Mutating a nanobody against a DUF503 domain-containing protein

The target was a DUF503 domain-containing protein from a Chloroflexota bacterium, and the sequence used may cover just one domain of it. All structures and binding effects described here were predicted by computation, and none was measured experimentally.

Target sequence: MTSKGAPLCSRAPQIPRMIMKSCVNWSKMNSFLAAKVVIGVARIVLHVPESGSLKSKRQVVSGLLRRLRQELKVAAAEVGELDRWQLAEIAIVTVSGDGRQADRVLAAALAFVEAHADGAQVTDVSTELLPL

Starting nanobody (VHH): QVQLVESGGGLVQAGGSLRLSCAASGISLRALNSAWYRQDPGKQRALVARIGLTGYTDYDDSVKGRFTISRDNAKNTVHLQMNSLKPEDTAVYYCNAEFGGSGGDYWGQGTQVTVSS

Structure prediction before any mutation:
Amino acid sequence: MTSKGAPLCSRAPQIPRMIMKSCVNWSKMNSFLAAKVVIGVARIVLHVPESGSLKSKRQVVSGLLRRLRQELKVAAAEVGELDRWQLAEIAIVTVSGDGRQADRVLAAALAFVEAHADGAQVTDVSTELLPL
Amino acid sequence: QVQLVESGGGLVQAGGSLRLSCAASGISLRALNSAWYRQDPGKQRALVARIGLTGYTDYDDSVKGRFTISRDNAKNTVHLQMNSLKPEDTAVYYCNAEFGGSGGDYWGQGTQVTVSS
């Protein structure tokens, strides 16, 4: 009796029939079921000390959001502190099949914000990875 | 101006534990990927463990379950808890920090870990 090098059916959900002749598709189904969708979210609070109006704050923030979308291919929006002249909260969202890649994208986005928020400062950051 | 300083290496018997520390100055680790690499004589540096912005961790298969990477943003440090050490874990260990993507790389000077049988 060989220890068999391919116990594919033993790793799949229990099949009702006692004969495992139909388990040839289990490895293909496991490949699809093993795929993961991971959403990465960052919330970043910006202080814009040189802004004297909602209009000037929004121009600074909207410029940053446009570049985030274009250069990093992330979704981005202002989501908080909308009525404050010198504060903004932005959210950045990415999707990947891999939590490591989602984490890398969020790190690049934060680095981008810190490098290109000339005249604004990051004052708070929170992040989350959401497996689906 | 940017400096990474490792500590916590030394000689330990097999089955023992060590905790490596990496203190950063001149740069904040909160926005960087941090990692530990090892180098065997005559070989290229190899990734041991990585921790990202969100706290996502990734390990070489040979150390999974034995090593734990962690970051303390308040102290600006990264740590490698090394448990159940084996003689093959003997190497120079380097702290590394990099921006996400292909930004700048920063390296420490390394700390020797020696595991005797």

Residues are numbered sequentially along each chain, without an antibody numbering scheme. The starting design sat against a target helix and a neighbouring strand, mainly through CDR2. In that loop, Leu53 lay against target Leu106, Ala107, Leu110 and Thr127, Thr54 hydrogen-bonded to target Asp103, and Tyr56 covered the beginning of the helix. Binder Asp58 formed a salt bridge with target Arg100, while binder Arg50 sat near the like charges of target Arg100 and Arg104. From CDR1, Arg30 paired with target Glu114 and Ala31 touched target Leu110. This nanobody was the first working design, meaning the best so far and the one against which each new design was compared.

1. The mutation T54Q in CDR2 ranked far worse than the working design. Threonine had hydrogen-bonded to target Asp103 through both backbone and side chain, while resting against target Thr127 and Leu129. With glutamine, the nanobody could not be placed with confidence. Glutamine also forms hydrogen bonds, but its polar group lies farther from the backbone and probably could not reproduce that close fit.

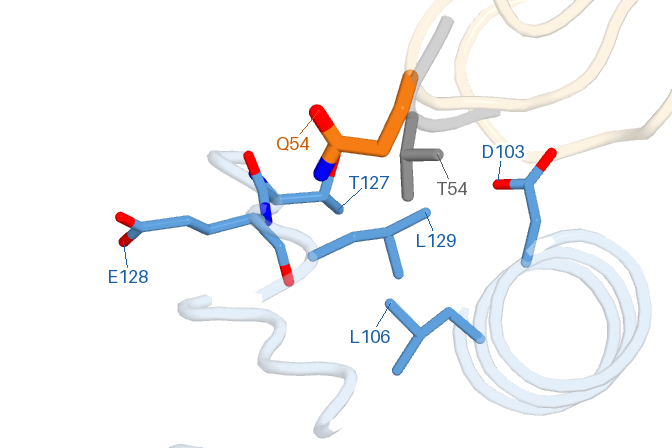
T54Q is shown with the old side chain in gray, the new one in orange and target residues, including Asp103, Thr127 and Leu129, in blue. Throughout, dashed lines are the polar contacts of just the one model drawn; a bond that most other predictions lack is treated as absent in the text.

2. L53Y, one position earlier, was predicted to be very harmful. Leucine had occupied the largely nonpolar patch of target Leu106, Ala107, Leu110 and Thr127, with its backbone bonded to target Asp103. The tyrosine design gave no reliable pose, perhaps because a broad, rigid ring fitted this patch poorly.

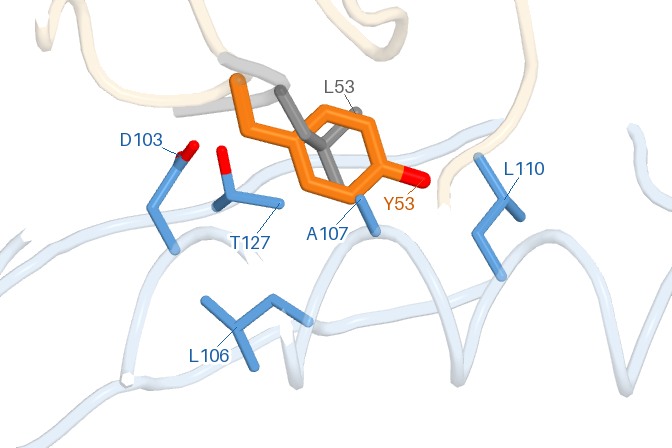
L53Y is shown with target Asp103, Leu106, Ala107, Leu110 and Thr127.

3. With L53E, the design ranked far worse. Leucine's packing gave way to an uncertain binding geometry. Burying a carboxylate against target Leu106 and Leu110 would be costly, and nearby target Asp103 may have repelled it as well.

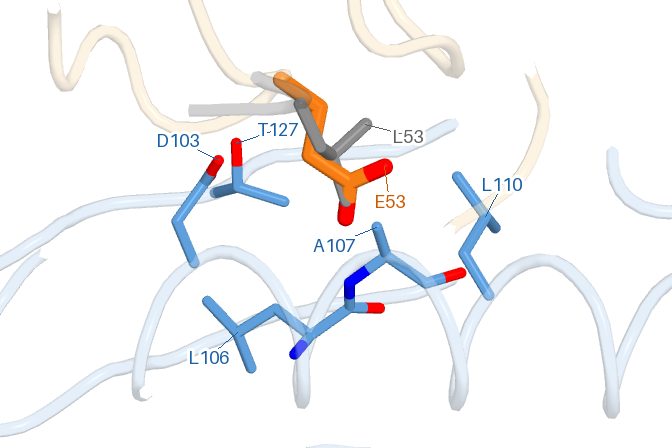
L53E appears beside target Asp103, Leu106 and Leu110.

4. Y56S, also in CDR2, was predicted to do considerable harm. The tyrosine had spanned target Gly99, Arg100, Asp103 and Leu129, reaching both helix and strand. No dependable pose emerged with serine, which was presumably too small to cover that surface.

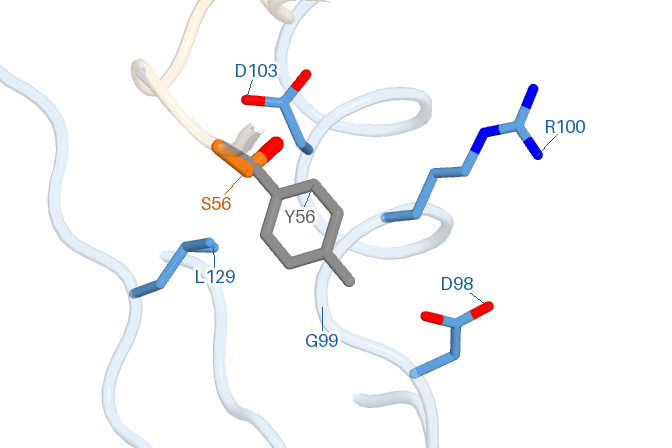
Y56S is laid onto the earlier design's pose, near target Gly99, Arg100, Asp103 and Leu129.

5. In CDR3, G100D ranked worse. Glycine had only grazed target Arg104, Ala107 and Ala108. Although an aspartate might have paired with that arginine, the complex could no longer be modelled confidently. The loop may have needed glycine's small size or backbone freedom so close to the helix.

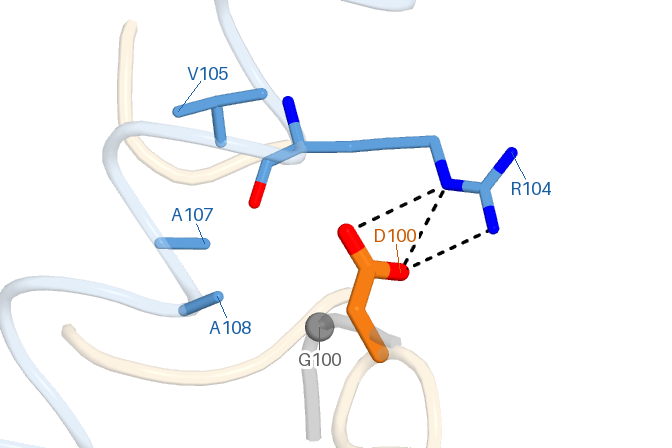
G100D is drawn with target Arg104, Val105, Ala107 and Ala108.

6. The design carrying T54Y ranked far worse. It had no trustworthy pose in which to look for threonine's hydrogen bonds to target Asp103. Tyrosine kept a hydroxyl but held it at the far end of a ring. Taken with the glutamine result, this suggested that the site needed a short side chain as well as a polar one.

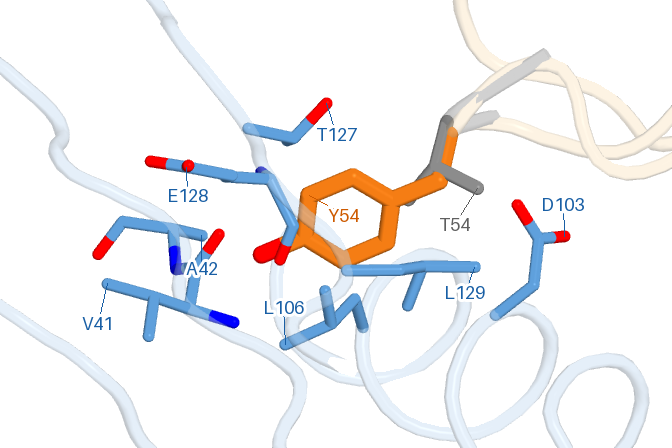
T54Y is overlaid on the earlier design's pose, with target residues including Asp103, Thr127 and Leu129.

7. G52A in CDR2 was predicted to be strongly harmful. Glycine had made only glancing contact with target Asp103, yet an added methyl group left the nanobody's placement unresolved. That contact alone does not explain the loss. Alanine may have crowded the interface or altered the loop backbone that bonded to the aspartate.

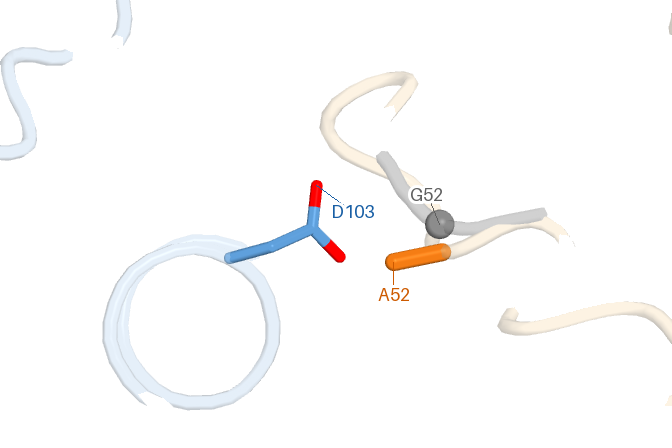
G52A is laid onto the earlier design's pose beside target Asp103.

8. Combining A31P, R50L and Y56A gave a design that ranked far worse. Binder Ala31 had touched target Leu110, and binder Arg50 and Tyr56 had both leaned on target Arg100. The new design had no convincing pose. Any relief of charge repulsion at position 50 was apparently outweighed, possibly by the loss of the tyrosine ring, though the effects could not be separated.

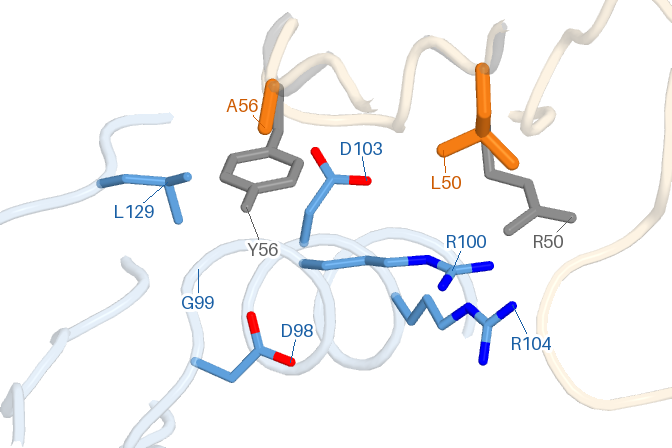
Y56A and R50L are overlaid on the earlier design's pose, near target Arg100, Asp103, Arg104 and Leu129.

9. L53G ranked far worse. It removed the side chain that had met target Leu106, Ala107, Leu110 and Thr127, and no clear pose remained. Glycine could in principle still offer a backbone hydrogen bond to target Asp103, so nonpolar bulk seemed to matter in its own right.

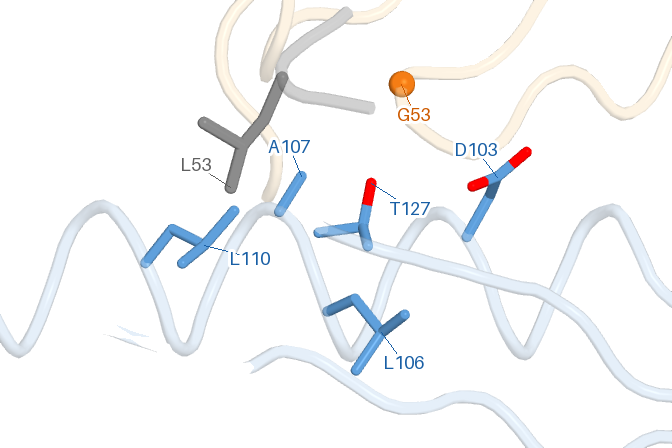
L53G is shown against target Asp103, Leu106, Ala107, Leu110 and Thr127.

10. Together, R30D, L53F and G100R were predicted to be harmful. They reversed the charge that had paired with target Glu114, put a ring in place of the leucine on the nonpolar patch, and added a positive charge where glycine had skimmed target Arg104. Each was a plausible liability, but the pose was uncertain and none could be singled out.

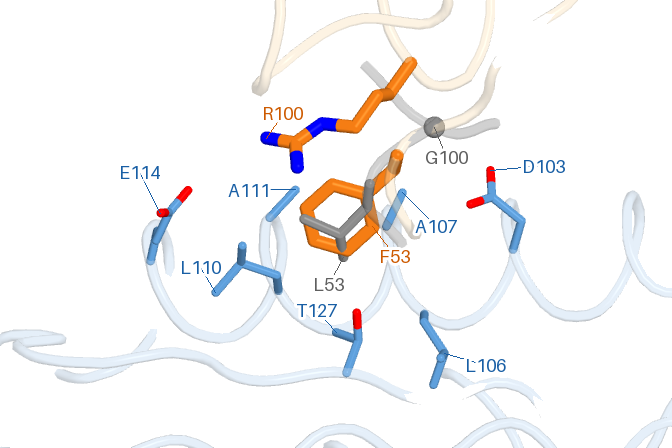
L53F and G100R appear with target residues including Leu106, Ala107, Leu110 and Glu114.

11. L53I ranked far better and was carried into the working design. Isoleucine kept the backbone hydrogen bond to target Asp103 and the packing against target Leu106, Ala107 and Leu110. At target Thr127, a packing contact became a backbone hydrogen bond. Isoleucine is the same size as leucine but branches nearer the backbone, which may have let the loop settle against the strand while still covering the helix.

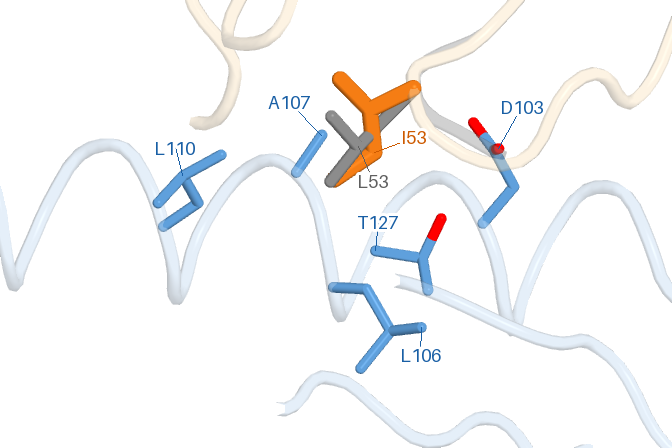
L53I is drawn among target Asp103, Leu106, Ala107, Leu110 and Thr127.

12. The combination of N33S, G52W and Y56F ranked far worse than the new working design. Binder Ser33 lacked asparagine's faint contacts with target Asp103 and Ala107, while Trp52 pressed against target Arg100, Asp103 and Arg104. Of the tyrosine's former partners, binder Phe56 kept only target Arg100, and binder Ile53 lost target Leu110. The tryptophan may have wedged CDR2 away, in keeping with the G52A result, although it was not tested alone.

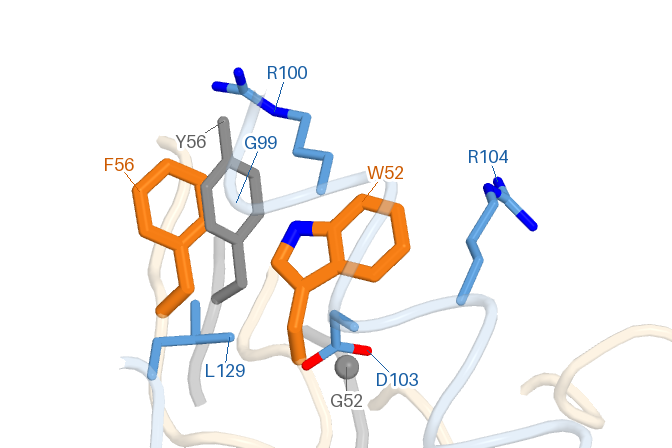
Y56F and G52W are shown with target Gly99, Arg100, Asp103, Arg104 and Leu129.

13. G103M in CDR3 was predicted to be helpful and joined L53I in the working design. Binder Gly103 had made no consistent contact, whereas methionine reached target Ala111. An alanine leaves open nonpolar surface on a helix, and the flexible methionine probably extended the interface by covering it.

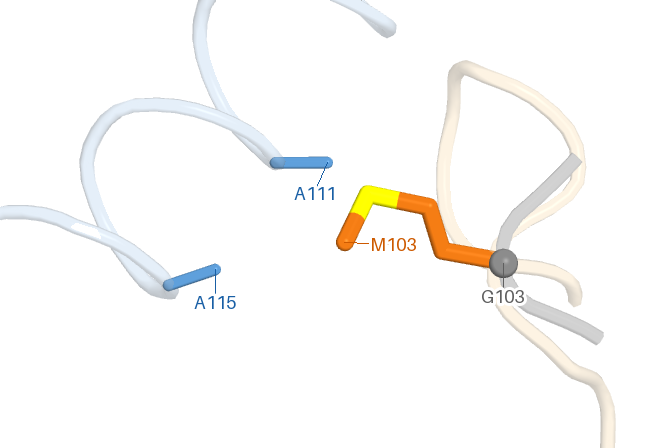
G103M appears next to target Ala111 and Ala115.

14. In CDR1, N33H ranked far worse. Where asparagine had only brushed target Asp103 and Ala107, histidine hydrogen-bonded to that aspartate and lay against target Arg104 and Ala107. However, binder Met103 lost its contact with target Ala111. The ring may have gained its local contacts at the expense of the fit elsewhere.

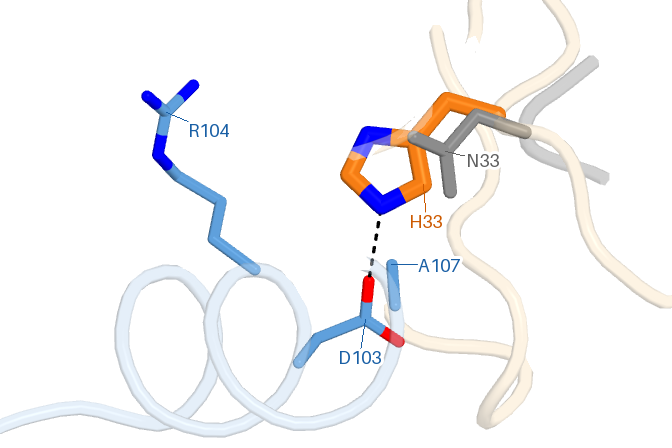
N33H is drawn with target Asp103, Arg104 and Ala107.

15. I53H, Y56N and D58Y were jointly predicted to be very harmful. They replaced the isoleucine on the nonpolar patch, the ring lying between target Gly99 and Leu129, and the carboxylate paired with target Arg100. No credible pose was found, probably because so much of the CDR2 contact surface changed at once.

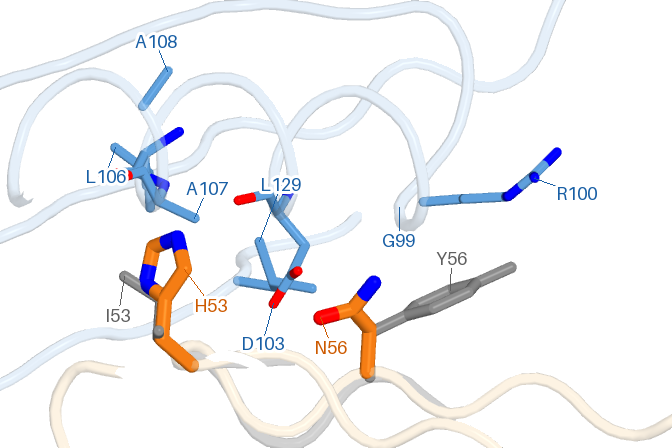
I53H and Y56N are laid onto the earlier design's pose, near target Arg100, Asp103, Leu106 and Leu129.

16. With N33I, F99R and S102G, the design ranked better, and all three mutations entered the working design. Binder Ile33 turned a marginal contact with target Ala107 into nonpolar packing. In CDR3, Arg99 formed a salt bridge with target Glu114, where phenylalanine had found no lasting partner. Binder position 102 had no stable contact before or after. Both new interactions made chemical sense, but the gain could be credited only to the set.

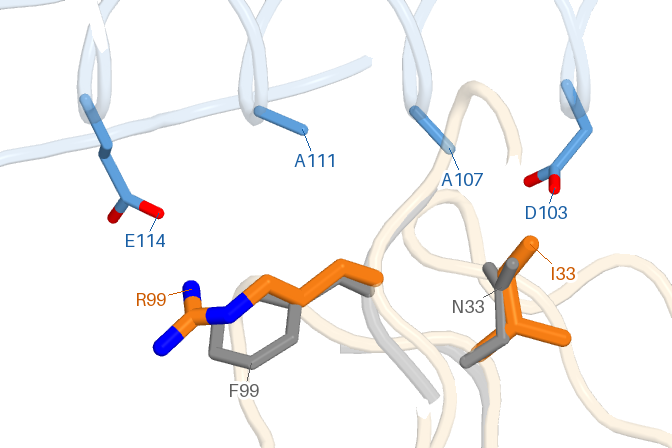
N33I and F99R are shown with target Asp103, Ala107, Ala111 and Glu114.

17. I53Y ranked far worse. Tyrosine still covered the nonpolar patch and kept the backbone hydrogen bond to target Asp103, but lost the one to target Thr127. Elsewhere, binder Arg30 lost the salt bridge it had by then formed with target Asp124. Binder Tyr56 and Asp58 stopped packing against target Asp103 and Arg100, respectively. Binder Ile33 gained contact with target Arg104, but binder Arg50 came near the like charge of target Arg100. The ring seemed to fit only by shifting the wider interface.

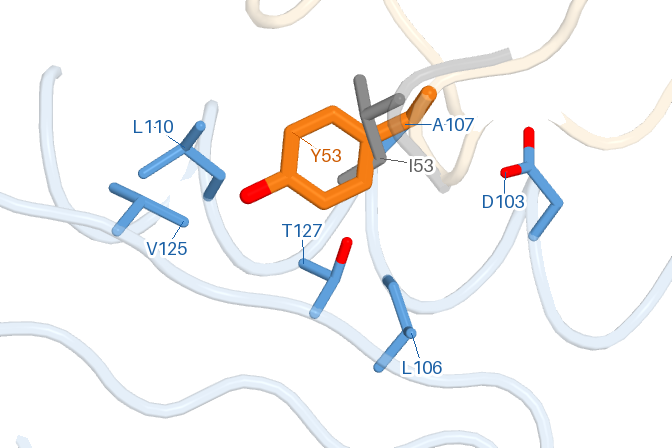
I53Y appears among target Asp103, Leu106, Ala107, Leu110, Val125 and Thr127.

18. R99Y, G100R and M103G, all in CDR3, were predicted to be harmful as a group. Tyr99 exchanged the salt bridge to target Glu114 for contact with target Ala111, which binder position 103 no longer reached. Binder Arg100 lay against target Ala107 and Ala108 but close to the positive charge of target Arg104, and binder Arg50 approached target Arg100. The lost salt bridge and added repulsion plausibly outweighed the new packing.

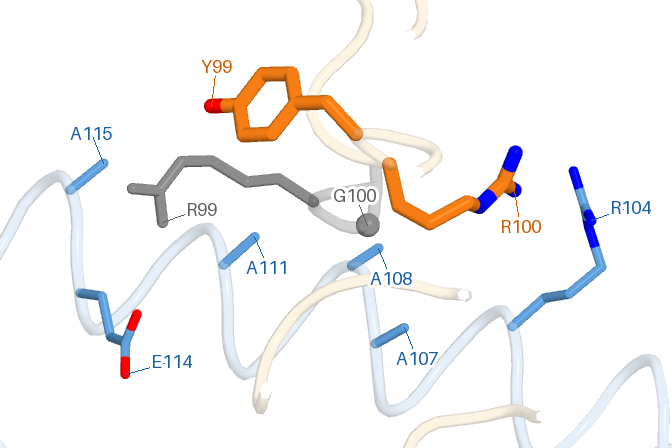
G100R and R99Y are drawn with target residues including Arg104, Ala108, Ala111 and Glu114.

The best design overall was design 16, which carried N33I, L53I, F99R, S102G and G103M. It ranked far better than the starting nanobody, and its interface was predicted with confidence.

Final sequence: QVQLVESGGGLVQAGGSLRLSCAASGISLRALISAWYRQDPGKQRALVARIGITGYTDYDDSVKGRFTISRDNAKNTVHLQMNSLKPEDTAVYYCNAERGGGMGDYWGQGTQVTVSS

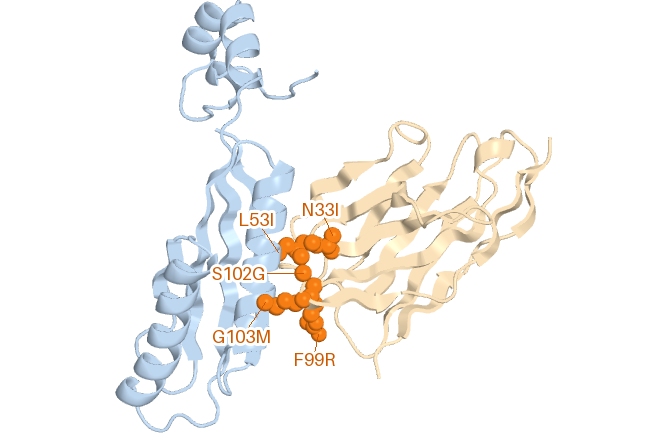
The whole final complex is shown with the target in pale blue, the binder in pale orange and the side chains that differ from the start as orange spheres.

The predictions favored a binder whose CDR2 fitted closely around target Asp103 and the adjoining nonpolar patch. That meant glycine at binder position 52, a branched aliphatic side chain at 53, a short hydrogen-bonding threonine at 54 and a broad tyrosine at 56. Isoleucine did best at 53, where its backbone also bonded to target Thr127. Around this core, the favored design met target Ala107 and Ala111 with nonpolar Ile33 and Met103. It also paired binder Asp58, Arg99 and Arg30 with target Arg100, Glu114 and Asp124, respectively. Of these surrounding choices, only Met103 was tested alone.

The predictions disfavored enlarging binder positions 52 or 54, shrinking 56, placing a ring, a negative charge or glycine at 53, and putting histidine at 33. They also went against charged replacements for binder Gly100, near target Arg104. Overall, they favored preserving the size and chemistry of the CDR2 core while adding complementary contacts farther along the target helix.